A minibinder against a Lactobacillus surface layer protein

The starting design was a 66-residue minibinder that laid two helices against the strands and neighbouring loops of its target, a surface layer protein A domain-containing protein from Lactobacillus.

Target sequence: MRRKAKGLISLAAAMSVFAVFANLNEQKADAAFVSRQATCTWKSRANITTGWFTLHGKGYSYPNSGKVTSAWITSGSAMFNTIVNKKHWTYKTPRGMHLMGQATDKCAVGTQWAYVPISSDTRTVGVQF

Starting design: SVSEEEHYAVMFLLIKAMDSPPSPRVKELVAQLVDRYKEYISLPEPSEDLEEEIFDLMDQIREELQ

Predicted structure:
């Protein structure tokens, strides 16, 4: 048998819980959907872009918490460069969640007779939720 | 610094050198060119000595491909 103290979650307590829940929902809705991104660019010494990738994230951001709900990477490169090994992951932080993205820009020349690797560089970017 | 034109000149010559089965001489020159070019692009500042070596190797490869 439930005690009457639990029954004191009455209309007034329910309205207080509703007000807190409504504030959480309103606060969640106000900052609930955020889109954040970070772009990494590889450049030659002549300041010519050889490749790029963009880490995209969507999620919720609150004052003292956060969550990534979706993430993906888009990329592009110049001739002879290929963006490979694209991956993303998350980890908790004291005030939310950090989204990480990583990719490798590989420069190479290949024919049916030979393959010549020229350079390879791996970079990481992050966004905070 | 390495210009875009210099970079693509190296890359297209490598394609041309490997467009058919390369001779042992062409293979050696390509290996040397790739080695020198990798070093050249890794330096914080352009090296005139390396650039000259690269152009000399490119000319030797072009002569072999005639």
């Amino acid at each position: 048998m439930r005690r009457k103290a639990k029954g004191l979650i009455s209309l007034a307590a329910a309205m207080s819980v509703f007000a807190v829940f409504a504030n959480l929902n309103e606060q969640k809705a106000d900052a609930a959907f955020v889109s954040r991104q970070a772009t990494c660019t590889w450049k030659s010494r002549a300041n010519i872009t050889t490749g790029w990738f963009t880490l995209h994230g969507k999620g919720y951001s609150y004052p003292n918490s956060g969550k990534v709900t979706s993430a993906w990477i888009t990329s592009g490169s110049a001739m002879f460069n290929t963006i490979v090994n694209k991956k993303h992951w998350t980890y908790k932080t004291p005030r939310g969640m950090h989204l990480m993205g990583q990719a490798t820009d590989k420069c190479a020349v290949g024919t049916q007779w030979a393959y010549v690797p020229i350079s390879s560089d791996t970079r990481t970017v992050g966004v905070q939720f | 610094s390495v210009s875009e034109e210099e970079h693509y000149a190296v890359m297209f010559l490598l394609i041309k050198a490997m467009d058919s089965p390369p001779s042992p001489r062409v293979k050696e020159l390509v290996a040397q060119l790739v080695d020198r070019y990798k070093e050249y692009i890794s330096l914080p500042e352009p090296s005139e000595d390396l650039e000259e070596e690269i152009f000399d190797l490119m000319d030797q490869i072009r002569e072999e491909l005639q």

All structures and binding changes described here came from computer prediction, and none was measured.

Helix 1 supplied most of the interface. Binder E4 rested on target I48, binder Y8 and F12 on target M79 and F80, and binder M11, L14 and I15 on a patch formed by target F80, V109 and I118. Binder M18 reached target V109, T111, A114 and V116, and P21, in the following loop, met target W113. From helix 2, binder V34, Y37 and K38 covered the target strand from V116 to I118, while binder Y40, L43 and E45 made backbone hydrogen bonds to target R45. Each mutant was made from, and compared with, the best design so far, called the incumbent. All substitutions were in the binder.

1. L14→I was expected to lower affinity for the target. The leucine, in helix 1, had leaned on target V109, and the mutant could not be placed on the target with confidence. Isoleucine is similarly hydrophobic but branches closer to the backbone, a shape that may have fitted poorly among these particular neighbours.

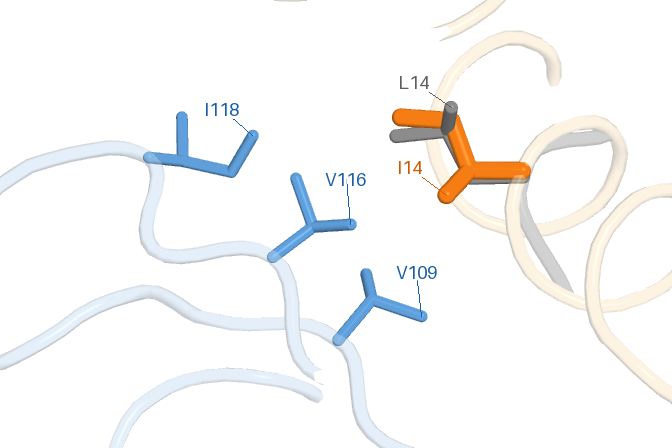
Binder L14→I, with the old side chain in gray, the new one in orange, and target V109, V116 and I118 in blue. In every panel, a dashed line is a polar contact in that particular model; a bond that most other predictions lack is treated as absent in the text.

2. M11→L: no appreciable change in predicted binding. Leucine met target F80, V109 and I118 just as methionine had, suggesting that either aliphatic side chain could serve this hydrophobic patch. The starting design remained the incumbent.

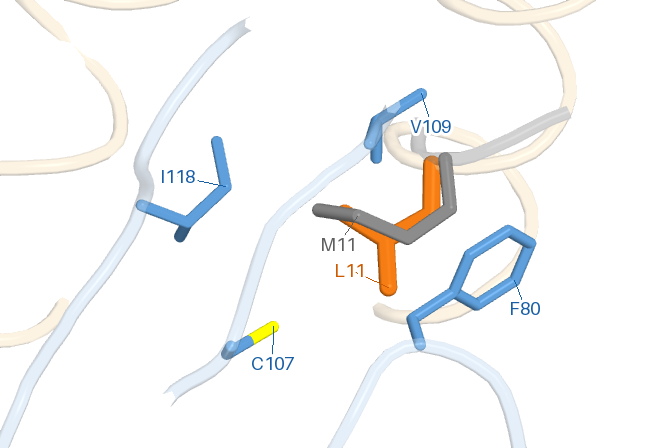
Binder M11→L beside target F80, C107, V109 and I118.

3. F12→E with E45→D was expected to weaken binding. Binder F12 had lain against target M79 and F80, and binder E45 had made a backbone hydrogen bond to target R45; no reliable complex emerged for the mutant. Putting a carboxylate against two nonpolar side chains was the likelier cost, although the substitutions were not separated.

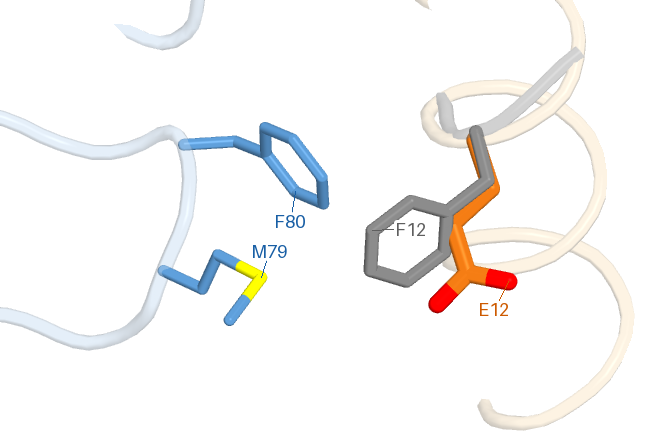
Binder F12→E beside target M79 and F80.

4. What M18→L did to predicted binding was strengthen it. At the end of helix 1, leucine kept the backbone hydrogen bond to target T111 and the contact with A114, but gave up methionine's packing against V109, T111 and V116. Binder I15 also lost target V109. These losses did not explain the gain, though leucine's lower flexibility may have helped. This mutant became the incumbent.

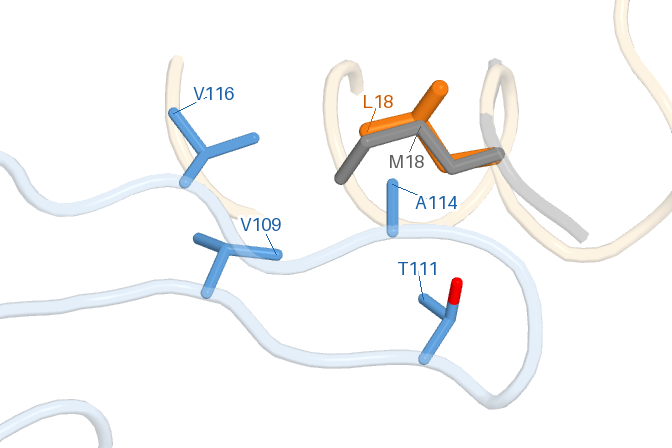
Binder M18→L among target V109, T111, A114 and V116.

5. Checked in silico, H7→K, M11→L and P21→S together looked like a large downgrade. Binder H7, in helix 1, had only grazed target C107, binder M11 had sat on target F80, V109 and I118, and binder P21 on target W113. The mutant's placement was uncertain. Since M11→L alone had been tolerated, suspicion fell on the new lysine, the lost proline or the combination.

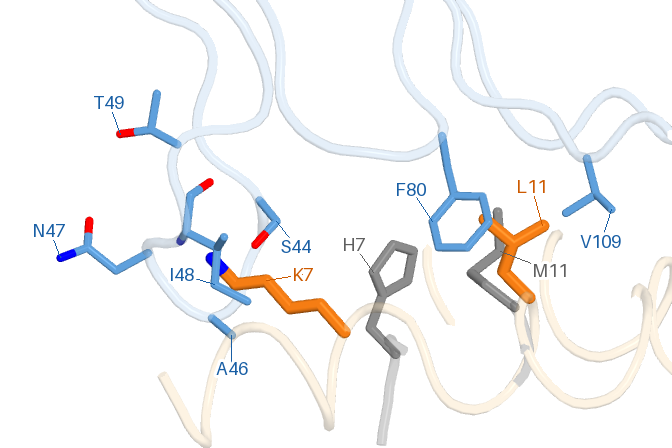
Binder M11→L and H7→K near target A46, I48, F80 and V109.

6. Versus the incumbent, the P46→L mutant was predicted to be about as good a binder. The loop proline had no lasting contact with the target, and leucine only brushed target R45, presumably burying too little surface to matter. The substitution was not kept.

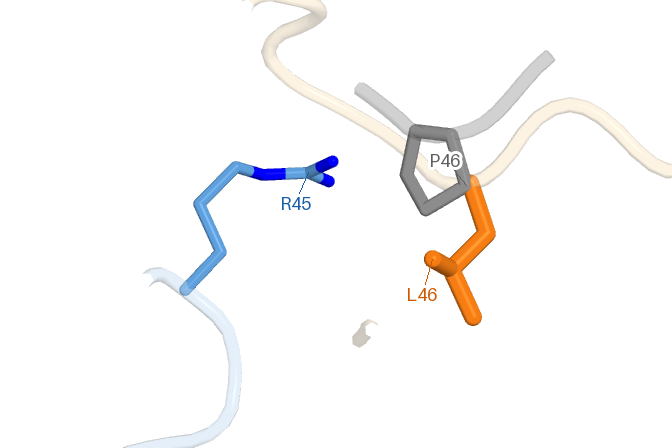
Binder P46→L near target R45.

7. F12→I was expected to reduce affinity for the target. Phenylalanine had covered both target M79 and F80, whereas isoleucine scarcely reached F80. Hydrophobicity alone therefore seemed insufficient here: the reach and broad face of the ring probably suited this target loop better than a short, branched side chain.

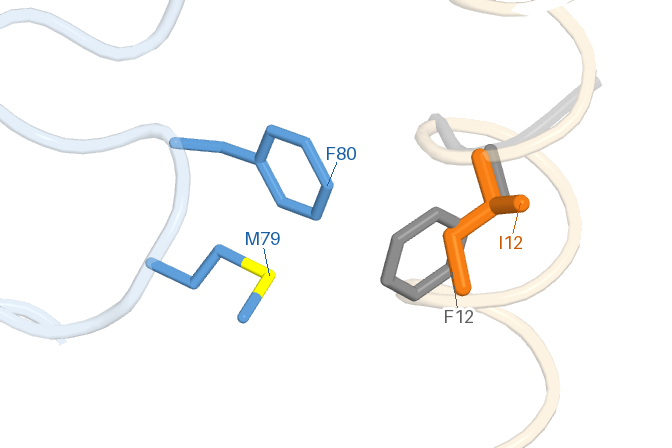
Binder F12→I facing target M79 and F80.

8. M11→N, P21→S and L43→E: a far worse binder by prediction. The old residues had engaged the target's F80, V109 and I118 patch, its W113 and its R45, respectively, and the mutant had no dependable binding mode. A polar amide in the hydrophobic centre was a plausible cause, but either loop substitution could have contributed.

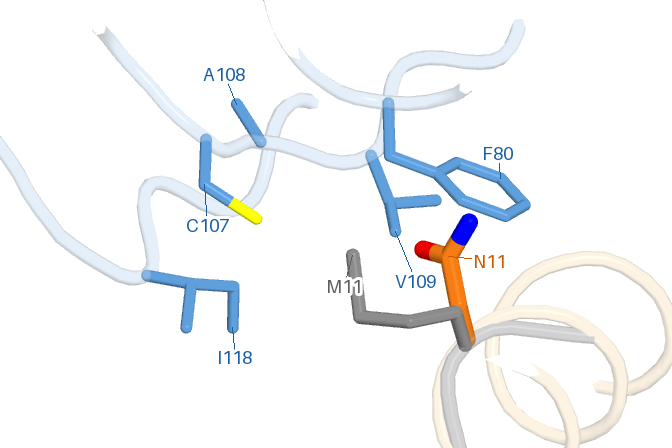
Binder M11→N among target F80, C107, A108, V109 and I118.

9. P44→W was expected to leave binding much as it was. The loop proline had made glancing contact with target R45, and the tryptophan residue formed a backbone hydrogen bond to it. Such a bond makes no use of the indole ring, so the added bulk apparently had little to do. The incumbent stayed.

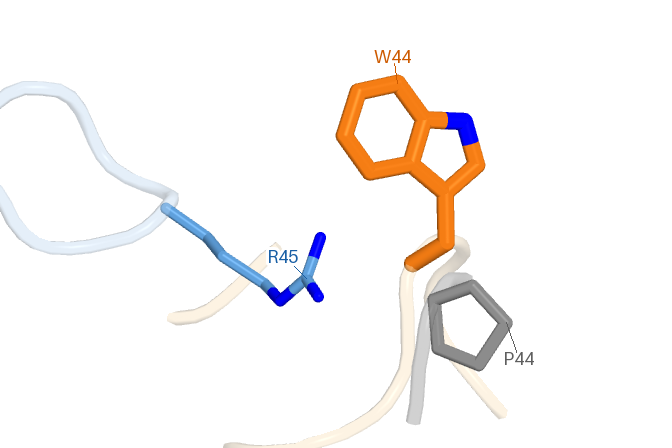
Binder P44→W near target R45.

10. The modelled effect of P21→S with D35→E was to weaken binding. Serine only skimmed target W113, where proline had been well seated. Binder position 35, in helix 2, had no stable target contact with either acid, and binder I15 regained target V109. Proline rings stack well on aromatic faces, so losing that pairing was the likelier explanation, consistent with mutants 5 and 8.

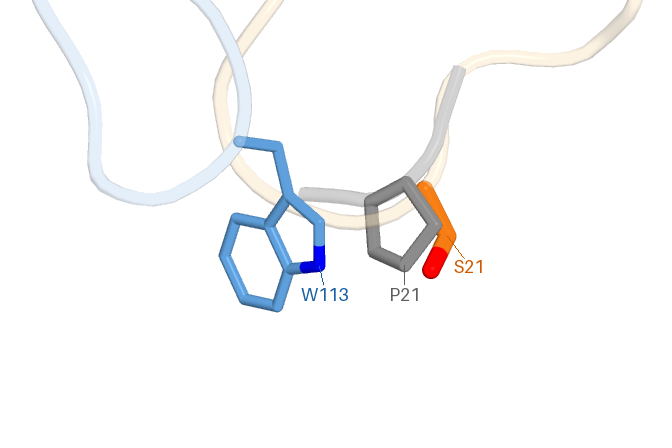
Binder P21→S beside target W113.

11. In silico, M11→R, K38→Q and Y40→T looked like a severe downgrade. Binder M11 had occupied the target's F80, V109 and I118 patch. In helix 2, binder K38 had hydrogen-bonded to the backbone of target P117 and lain along I118, while binder Y40 had made a backbone hydrogen bond to target R45. The mutant found no convincing position on the target. A charged arginine would be costly to bury in the nonpolar patch, though the helix 2 substitutions may have shared the blame.

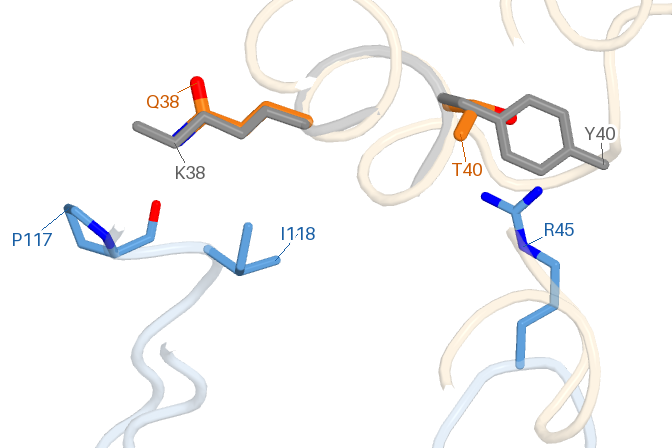
Binder K38→Q and Y40→T near target R45, P117 and I118.

12. Against the incumbent, the I15→K mutant was predicted to be the stronger binder. In helix 1, lysine lay against target F80 as isoleucine had, so the contacts offered no clear reason. Its methylene chain may have supplied the packing while its amine stayed in water, and lysine also favours a helix more than isoleucine does. K15 joined L18 in the incumbent.

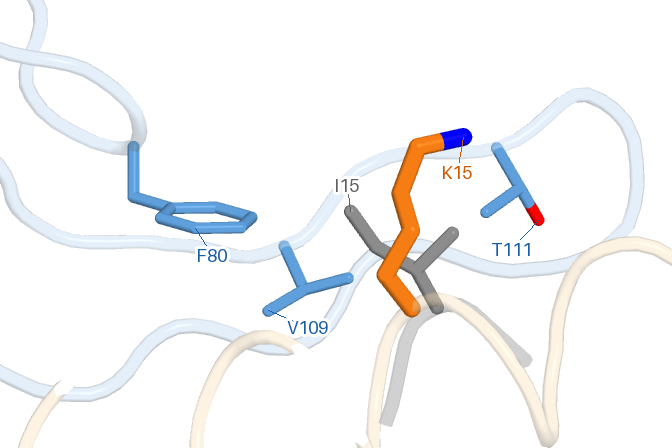
Binder I15→K near target F80, V109 and T111.

13. E4→Q was expected to leave affinity for the target essentially intact. Near the start of helix 1, glutamine rested on target I48 as glutamate had. The two side chains have nearly the same shape, and the charge appeared to matter little beside this nonpolar partner. The incumbent kept E4.

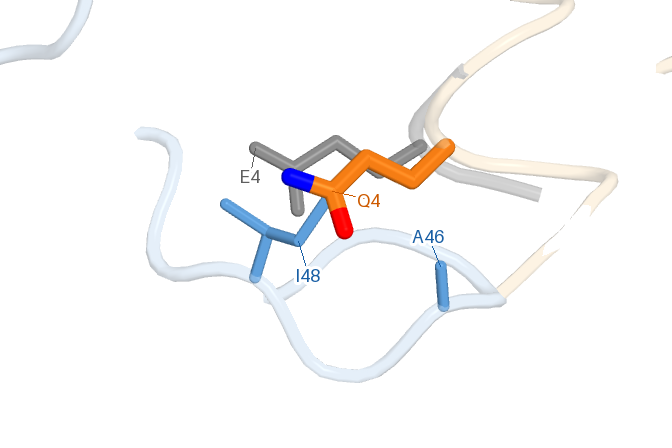
Binder E4→Q beside target A46 and I48.

14. D19→Y with V34→L: a much worse predicted binder. In the loop after helix 1, aspartate had only brushed target T111 and W113, and the tyrosine residue made a backbone hydrogen bond to W113. In helix 2, valine had spanned target V116 and I118, but leucine held only V116. The longer side chain may have seated helix 2 badly against the strand, although the bulky tyrosine could not be ruled out.

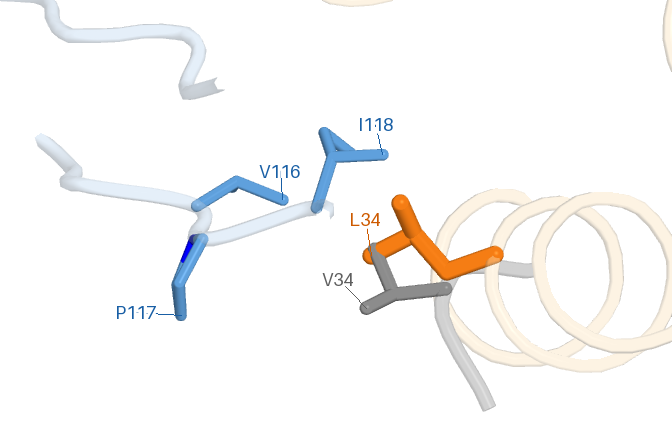
Binder V34→L facing target V116, P117 and I118.

15. E4→D was expected to leave binding about as it was. The shorter acid still reached target I48, while binder K15 lost contact with target F80. Together with mutant 13, this suggested that position 4 tolerated small changes in either length or charge. The substitution was not carried forward.

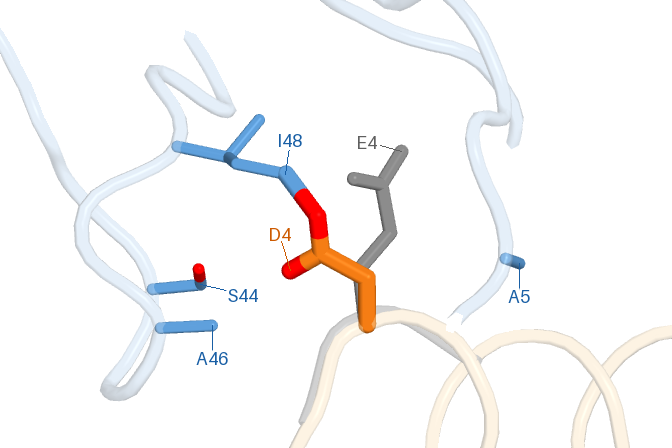
Binder E4→D near target S44, A46 and I48.

16. What V2→M with L14→I did to modelled binding was strengthen it. Near the binder's N-terminus, methionine only grazed target A46, as valine had, and isoleucine kept leucine's contact with target V109. Elsewhere, binder M11 lost target C107 and I118, and binder K15 lost target F80, so the contacts did not account for the gain. L14→I alone had been unfavourable in mutant 1; its effect may have depended on the nearby K15 and L18, or M2 may have outweighed it. Both substitutions entered the incumbent.

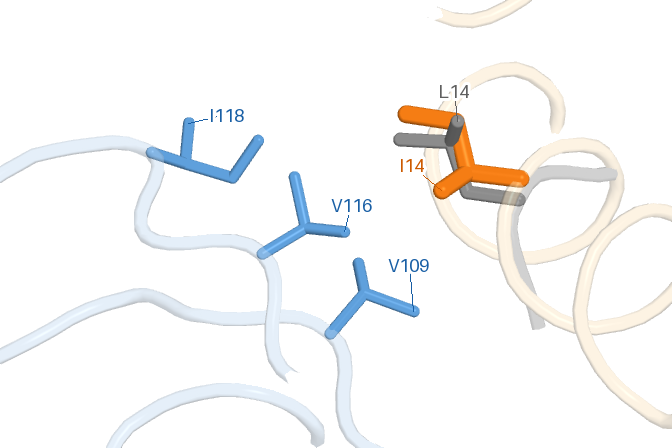
Binder L14→I beside target V109, V116 and I118.

17. Checked in silico, M11→L, L18→W and D19→H looked like an upgrade. Binder L11 kept target F80 and V109 and recovered I118. Binder W18 retained the backbone hydrogen bond to target T111 and the contact with A114, and added packing against T111 and W113. Binder H19 gave up the backbone hydrogen bond that D19 had by then formed with target W113, and only skimmed T111 and W113. The broad indole probably helped by covering more of the target, but no single substitution could be given the credit. All three were carried forward.

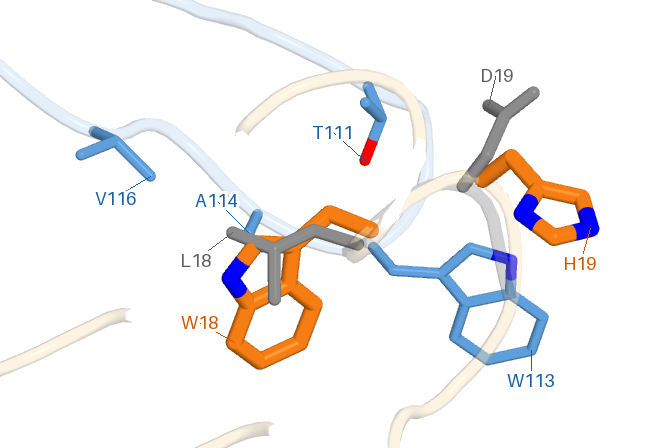
Binder L18→W and D19→H near target T111, W113, A114 and V116.

18. Versus the incumbent, the mutant with F12→M, W18→H and L43→W was predicted to be by far the weaker binder. Binder M12 kept target F80 but lost M79, and binder H18 kept target T111 and A114 but lost W113. In the loop, binder W43 preserved the backbone hydrogen bond to target R45. Binder P44 gained such a bond as Y40 lost its own, binder P46 came off target R45, and binder K38 regained its hydrogen bond to the backbone of target P117. Reduced nonpolar coverage at positions 12 and 18 was a plausible cause, though the altered loop contacts may also have mattered. The incumbent stayed.

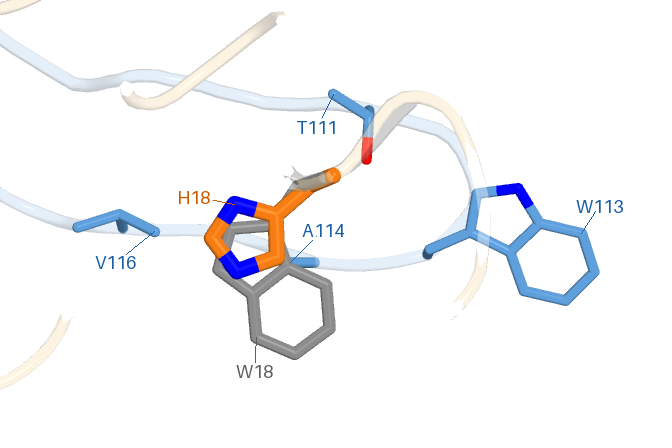
Binder W18→H near target T111, W113, A114 and V116.

The best design overall was mutant 17, which differed from the start by V2→M, M11→L, L14→I, I15→K, M18→W and D19→H. It was predicted to bind far better than the starting design, and its interface was modelled with confidence.

Final design: SMSEEEHYAVLFLIKKAWHSPPSPRVKELVAQLVDRYKEYISLPEPSEDLEEEIFDLMDQIREELQ

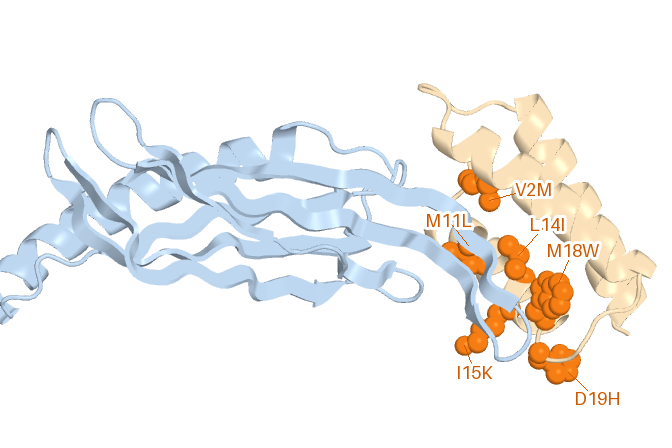
The final complex, with the target in pale blue, the binder in pale orange, and the side chains that differ from the start as orange spheres.

For this target, the predictions favoured a largely nonpolar face along helix 1. That meant leucine or methionine at binder position 11, against target F80, V109 and I118, and phenylalanine at position 12, where neither isoleucine nor methionine covered both target M79 and F80. Binder position 14 carried an aliphatic side chain against target V109, with isoleucine faring well only alongside other substitutions, and lysine was preferred to isoleucine at position 15. At the end of the helix, the favoured combination set binder W18 and P21 against target W113, with the tryptophan also covering T111 and A114.

On helix 2, the best design kept V34, Y37 and K38 over target V116 and I118. Target R45 was held mainly through backbone hydrogen bonds, and larger side chains at binder positions 44 and 46 brought no predicted benefit; nor did small changes at position 4. The predictions disfavoured every mutant with a polar or charged residue at binder position 11 or 12, or with serine in place of P21, as well as those carrying H18 or L34. Those substitutions all came in combination with others, so they were likely rather than isolated causes, but the pattern argued against giving up nonpolar coverage of target M79, F80, V109 and W113.